The target was orotidine 5'-phosphate decarboxylase from Candidatus Altarchaeales.

Target sequence: MKFSEKILKRAAEINSRMIFNLDVEKGIAILDEIYPYIAACKINRTLTDIIGMNEIKRIIEQYPDMVFIADFKIADIPHTNEVLSKNAKQLGFDAITAQAFVGSDAVMAVQKNLDVILVVAMSHEGAKEFISKNTKKFCELALNLNIDAVVAPATRTEEIKTVKKILKAQAIILSPGVGIQGGNFGDAIKNGADFEMLGRTIYDAKNPAEIAKEIYEKLPFKK

Starting nanobody, numbered sequentially along the chain: QVQLQESGGGLVQAGGSLRLSCAASGSTGPFFFMGWYRQAPGKEREFVAGIIGPGVTNYADSVKGRFTISRDNAKNTVYLQMNSLKPEDTAVYYCAVARRGTLELFRSLTGSYGYWGQGTQVTVSS

In silico complex, binder last:
């Protein structure tokens, strides 16, 4: 089953558009408490480096019914991207994030081993220098390669709308939630995203389970 | 060490109503799934209704619109309100809970997965 089908099936099953960003060690203990509210768990590169690949594999094996994303944003030549994606598949990940800017051959090398979530935007200031200028071209690459999932860490709703307009029904759109900095949970969904990704809002809260439940109520899969 | 106790079964005439309860005891933490199954004489156990995650309900086609599942998280208790009962609803009703899984797993009877109650008899007379 493809990643896009797995996450949509779980999202419908639990009525949730929430993805948990497991970015820090303290998030590991939280996962049991928030499991009922999340459609997927996304594990970043920095946590993986800190705890090691064996511990990542152990975490994934503890939750055989969860959807796991390797948010490694791999960005290498075809051979290396192929090796990195094969390794992530062997750990039990359902999908891996890959940078679109490496071009079609390097992205296709990932597709040999693991479903791709194509990075079509980034939200930091420096993204404006290269990545943000090419978001439309990156979306076109996703269309050309039959990629059905993208991550658009956009700071503005117009960027999400642009991505949705190009991709239409072919790809699901994963976007960061905006609840910490004065935005509202669900704003990305309203503007065309299919899932909101949330980390610090949950794992830095005094009661992560209560916050996860509160956010869950604002992110239904069914309207 | 989870123990489940069903209650609320009994004899009722067709068209009547019953409310089943199942309380989970022991230090178990939150259950992802709580649900009801039934077994009529000479038949296999079948899924009746389930409640998944914070409150997403699912029903067998044969009971949709007549049965309502709910739960009380504070009491670790799941309920089955059975209305418009028919003679074919006659069975032993079992509750089951699980900490993890998928709807597909829960709708298919997979032997000893999860924790199961001892059952309560529901008899619907014509």
């Amino acid at each position: 089953m493809k990643f896009s089908e797995k996450i949509l099936k779980r999202a419908a099953e639990i009525n949730s558009r929430m993805i948990f960003n497991l970015d820090v060690e303290k998030g590991i203990a939280i996962l049991d408490e928030i499991y009922p509210y999340i459609a997927a768990c996304k594990i970043n590169r920095t946590l993986t480096d800190i705890i090691g690949m064996n511990e990542i594999k152990r975490i994934i094996e503890q939750y055989p019914d969860m959807v796991f994303i390797a948010d490694f944003k791999i960005a290498d030549i075809p051979h290396t991207n192929e090796v990195l994606s094969k390794n992530a598949k062997q750990l039990g990940f359902d999908a891996i994030t890959a940078q679109a800017f490496v071009g079609s051959d390097a992205v296709m090398a990932v597709q040999k081993n693991l479903d791709v979530i194509l990075v079509v935007a980034m939200s930091h200031e420096g993204a404006k220098e290269f990545i943000s200028k090419n978001t439309k071209k990156f979306c076109e690459l996703a269309l050309n390669l039959n990629i059905d999932a993208v991550v658009a860490p956009a700071t503005r709703t117009e960027e999400i709308k642009t991505v949705k307009k190009i991709l239409k029904a072919q790809a699901i759109i994963l976007s960061p939630g905006v609840g910490i900095q004065g935005g509202n949970f669900g704003d990305a969904i309203k503007n065309g995203a299919d899932f909101e990704m949330l980390g610090r809002t949950i794992y830095d809260a005094k009661n992560p389970a209560e916050i996860a439940k509160e956010i869950y109520e604002k992110l239904p899969f069914k309207k | 060490q989870v123990q489940l106790q069903e209650s609320g079964g009994g004899l009722v005439q067709a068209g009547g109503s019953l409310r089943l309860s199942c309380a989970a005891s022991g230090s178990t933490g939150p259950f992802f799934f709580m649900g009801w199954y039934r077994q009529a004489p000479g038949k296999e156990r079948e899924f009746v209704a389930g409640i998944i995650g914070p409150g997403v309900t699912n029903y067998a086609d044969s009971v949709k619109g007549r049965f309502t599942i709910s739960r009380d998280n504070a009491k670790n208790t799941v309920y089955l309100q059975m209305n418009s009962l028919k003679p074919e609803d006659t069975a032993v009703y079992y509750c089951a809970v699980a900490r993890r899984g998928t709807l597909e797993l829960f709708r298919s009877l997979t032997g000893s997965y999860g924790y199961w109650g001892q059952g309560t008899q529901v008899t619907v007379s014509s």

All structures and binding effects described here were predicted by computation, and none was measured in an experiment.

## Variant 1: Thr102Ser

With Thr102Ser in the binder's CDR3 loop, predicted engagement with the target intensified. Threonine had rested against target Asp65, and serine did the same. The mutation removed a methyl group and kept the hydroxyl, but the contacts did not explain why this helped. The variant became the parent sequence, the basis for further mutations.

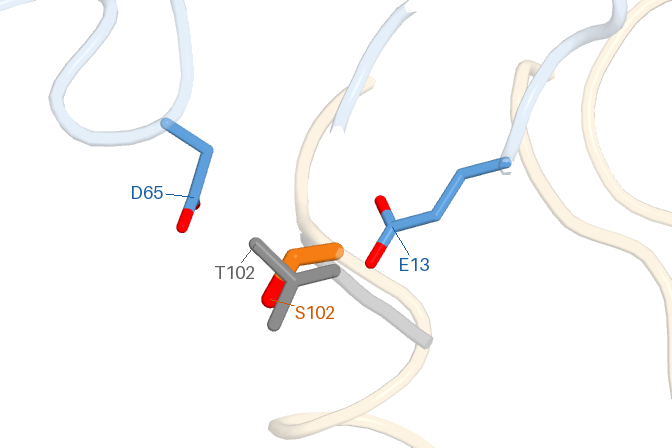
Thr102Ser is shown with target Glu13 and Asp65, with the old side chain in gray, the new one in orange and target residues in blue. Dashes in these pictures mark polar contacts in a single prediction; some don't hold up in repeat predictions, and the text doesn't count them.

## Variant 2: Leu103Phe

Relative to the parent sequence, Leu103Phe in CDR3 left the modelled association about the same. Both side chains lay against target Glu13. Phe103 added a hydrogen bond from its own backbone to that glutamate, while binder Ser102 lost contact with target Asp65. The gain and loss may have offset each other, and leucine was retained.

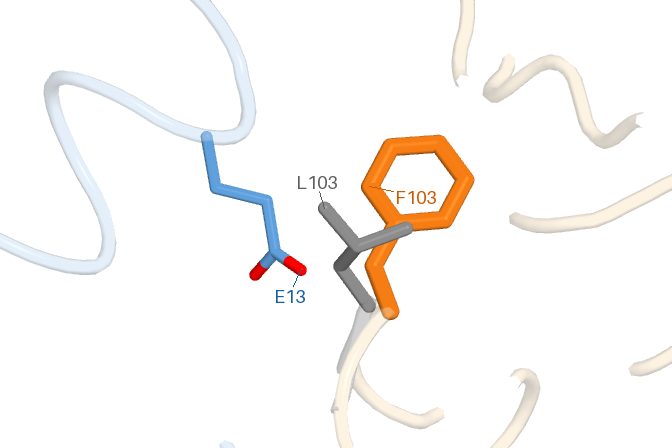
Leu103Phe is shown beside target Glu13.

## Variant 3: Ser102Ala

The predicted affinity of the Ser102Ala variant was far lower than that of the parent sequence. Serine had touched target Asp65, but with alanine the binder could not be placed reliably on the target. Because the two side chains differ only by a hydroxyl, that polar group probably mattered at this CDR3 position. Serine stayed.

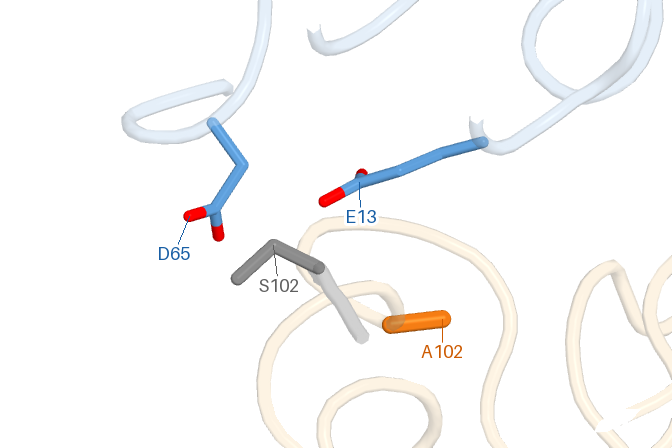
Ser102Ala is overlaid on the parent's pose, with target Glu13 and Asp65.

## Variant 4: Phe32Glu

Between the parent sequence and the CDR1 variant Phe32Glu, the better predicted binder was the parent, by a wide margin. The phenylalanine ring had nestled against target Ile14, Tyr35 and Pro36, whereas the variant gave no dependable complex. Burying a carboxylate on such a nonpolar patch would probably strip it of water with little compensation. The mutation was dropped.

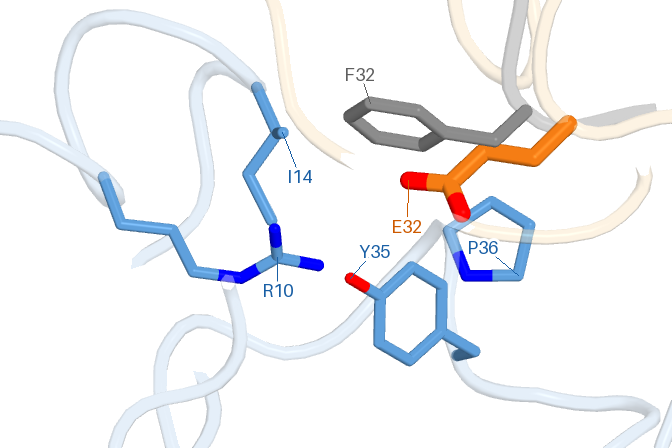
Phe32Glu is shown with target Arg10, Ile14, Tyr35 and Pro36.

## Variant 5: Leu105Phe

The computed binding outlook for Leu105Phe in CDR3 was roughly neutral. Leucine had only grazed target Asp65, and phenylalanine made no persistent contact with the target. At the fringe of the interface, a larger hydrophobic side chain apparently had little to gain or disturb. The parent sequence was unchanged.

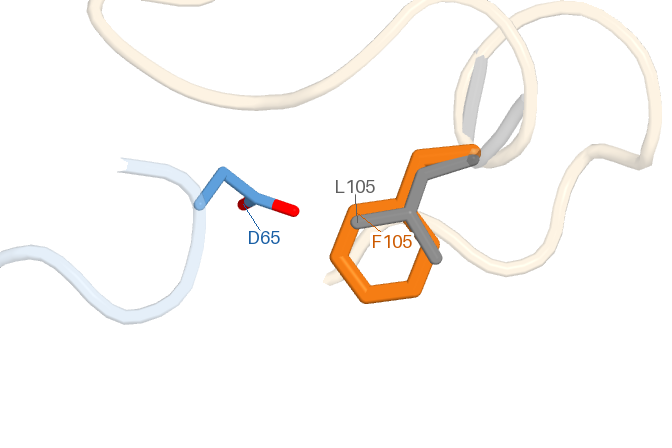
Leu105Phe is shown with target Asp65.

## Variant 6: Pro54Ile

Pro54Ile in CDR2 was predicted to be highly unfavorable for binding. Proline had sat against target Pro36, Tyr37 and Tyr216, and the variant's position on the target was uncertain. Hydrophobic character alone seemed insufficient here, and isoleucine's branching close to the backbone may have fitted the site or the loop poorly. It was not kept.

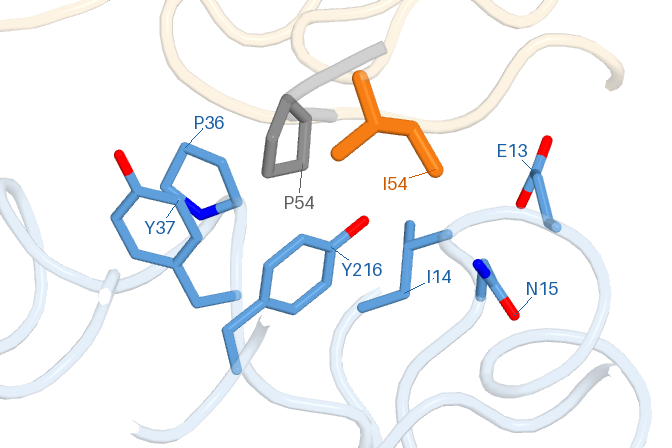
Pro54Ile is shown among target residues including Ile14, Pro36, Tyr37 and Tyr216.

## Variant 7: Val56Glu

With Val56Glu in CDR2, modelled engagement with the target faded sharply. Valine had contacted target Glu13 and Ile14, and no convincing arrangement emerged for the variant. Glutamate would plausibly have sacrificed the nonpolar contact with Ile14 while bringing a like charge toward Glu13. Valine remained.

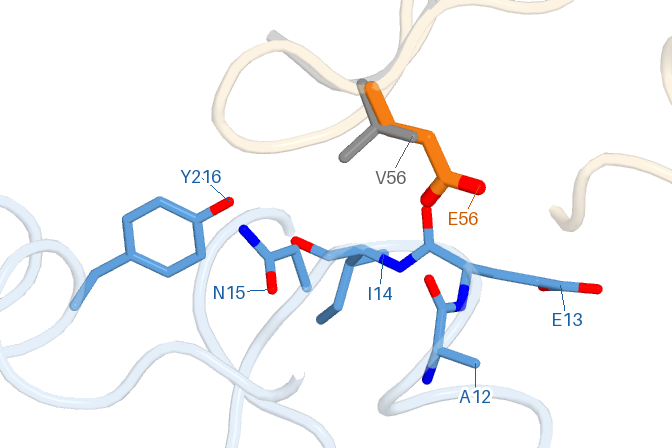
Val56Glu is overlaid on the parent's pose, with target residues including Glu13, Ile14 and Asn15.

## Variant 8: Leu103His

Relative to the parent sequence, Leu103His in CDR3 greatly weakened the predicted association. Leucine had leaned on target Glu13, while the histidine variant had no well-defined binding mode. Since phenylalanine had been tolerated, the problem was more likely histidine's polarity than its ring shape. The mutation was discarded.

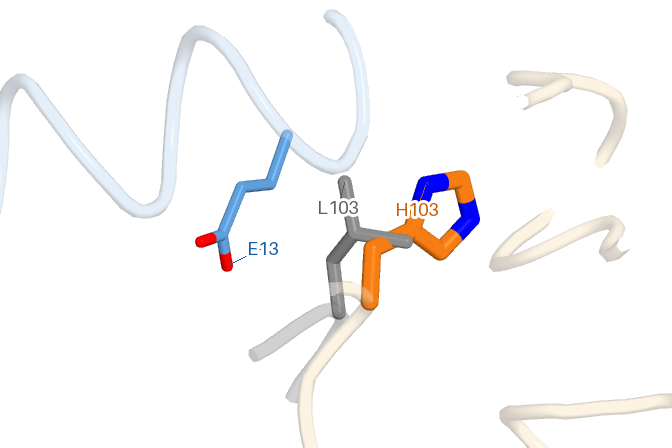
Leu103His is shown beside target Glu13.

## Variant 9: Arg100Ile

The expected affinity of the CDR3 variant Arg100Ile was much lower than that of the parent sequence. Arginine had formed a salt bridge with target Asp32 and lain against target Tyr35 and Tyr63. The variant's complex was too uncertain to interpret, but a short, uncharged side chain could not have supplied that salt bridge. Arginine was retained.

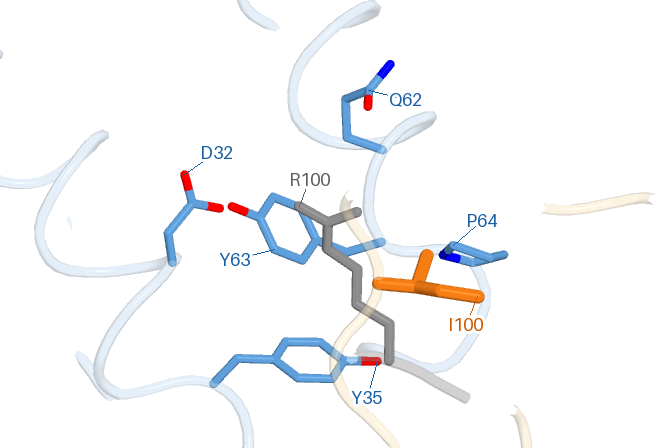
Arg100Ile is shown with target residues including Asp32, Tyr35 and Tyr63.

## Variant 10: Pro54Asn

Between the parent sequence and the CDR2 variant Pro54Asn, the better predicted binder was the variant, by a wide margin. Asparagine preserved proline's packing against target Pro36, Tyr37 and Tyr216. It also formed hydrogen bonds to the target backbone at Ile14 and Pro36, and to Tyr216. Its compact amide can both donate and accept hydrogen bonds, so it probably satisfied polar groups that neither proline nor isoleucine could.

Elsewhere, binder Pro30 gained contact with target Asp32, binder Ile52 met target Ile14, and binder Arg100 added a hydrogen bond to target Tyr63. This variant, carrying both Thr102Ser and Pro54Asn, became the parent sequence.

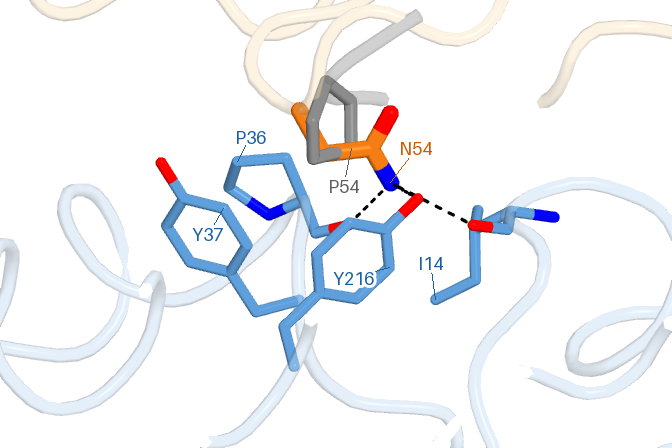
Pro54Asn is shown with target Ile14, Pro36, Tyr37 and Tyr216.

## Variant 11: Arg100His

The computed binding outlook for Arg100His in CDR3 was strongly negative compared with the new parent sequence. Histidine still packed against target Tyr35 and Tyr63, but the salt bridge to target Asp32 became a hydrogen bond. The hydrogen bonds to Tyr63 and the backbone of target Gln62 disappeared. Packing apparently could not replace arginine's charge and reach, and the mutation was dropped.

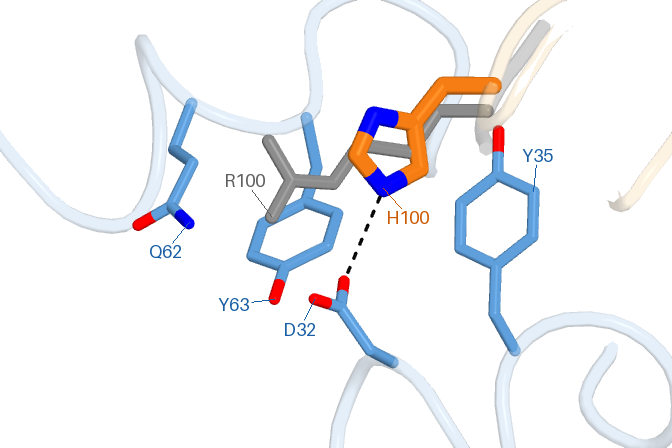
Arg100His is shown with target Asp32, Tyr35, Gln62 and Tyr63.

## Variant 12: Val56Gln

With Val56Gln in CDR2, predicted engagement fell steeply. Glutamine touched target Ile14 just as valine had, so the contacts alone did not explain the loss. Together with the glutamate result, this suggested that a longer, polar side chain suited the position poorly even without a charge. Valine stayed.

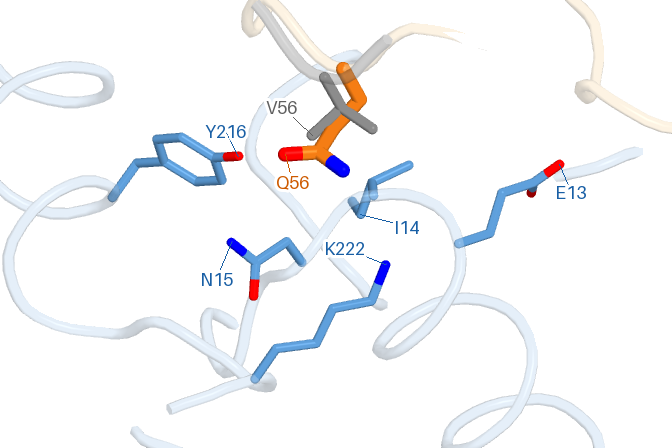
Val56Gln is shown with target residues including Glu13, Ile14 and Tyr216.

## Variant 13: Arg100Trp

Arg100Trp in CDR3 was predicted to be very unfavorable for binding. Arginine had tied together target Asp32, Tyr35, Gln62 and Tyr63, whereas the variant could not be positioned with confidence. Tryptophan offered aromatic surface for the tyrosines, but like isoleucine and largely neutral histidine, it presumably left Asp32 without a charged partner. The parent sequence stood.

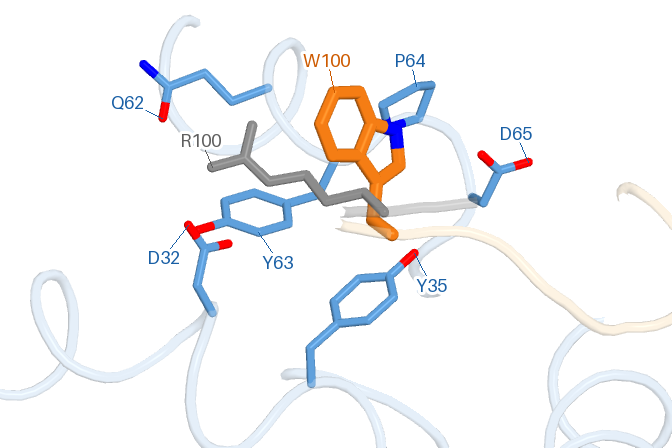
Arg100Trp is overlaid on the parent's pose, with target residues including Asp32, Tyr35 and Tyr63.

## Variant 14: Ser102Arg

Relative to the parent sequence, Ser102Arg in CDR3 greatly weakened the modelled association. Arginine kept serine's contact with target Asp65 and gained a salt bridge with target Glu13, but it also pressed against the positively charged target Lys9. Repulsion and extra bulk may have outweighed the new pairing, a reminder that a salt bridge has to be judged with its neighbors. Serine was retained.

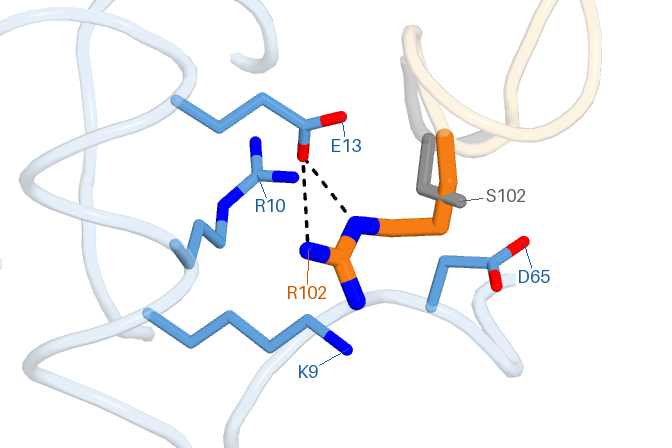
Ser102Arg is shown with target Lys9, Arg10, Glu13 and Asp65.

## The final design and what the predictions favored

The best design combined Thr102Ser and Pro54Asn. It was predicted to bind far better than the starting nanobody, with moderate confidence in the modelled interface.

Final sequence: QVQLQESGGGLVQAGGSLRLSCAASGSTGPFFFMGWYRQAPGKEREFVAGIIGNGVTNYADSVKGRFTISRDNAKNTVYLQMNSLKPEDTAVYYCAVARRGSLELFRSLTGSYGYWGQGTQVTVSS

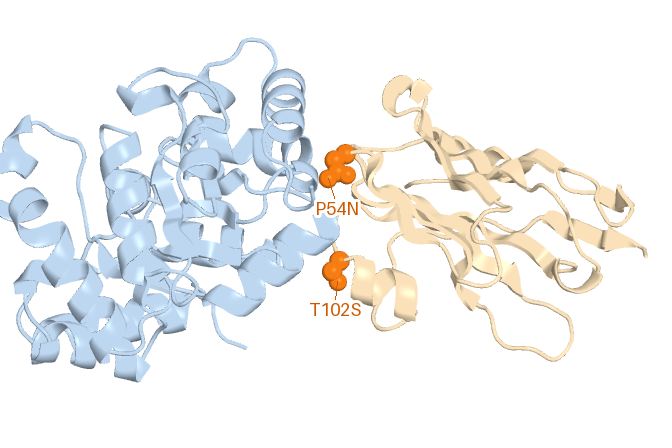
The final complex is shown with the target in pale blue, the binder in pale orange and the side chains from Pro54Asn and Thr102Ser as orange spheres.

The predictions favored an interface carried by nonpolar packing and well-placed polar groups. On the binder, aromatic Phe32 covered target Ile14, Tyr35 and Pro36, while small, hydrophobic Val56 also met Ile14. Position 54 did best with a compact amide that could hydrogen bond to the target backbone and Tyr216. Position 100 called for arginine, whose long, positive side chain paired with target Asp32 beside Tyr35 and Tyr63.

Further along CDR3, the predictions preferred a small hydroxyl-bearing residue at 102 and accepted leucine or phenylalanine at both 103 and the peripheral 105. They argued against acidic residues at 32 and 56, glutamine at 56, isoleucine at 54, histidine at 103, alanine or arginine at 102, and every tested replacement of Arg100.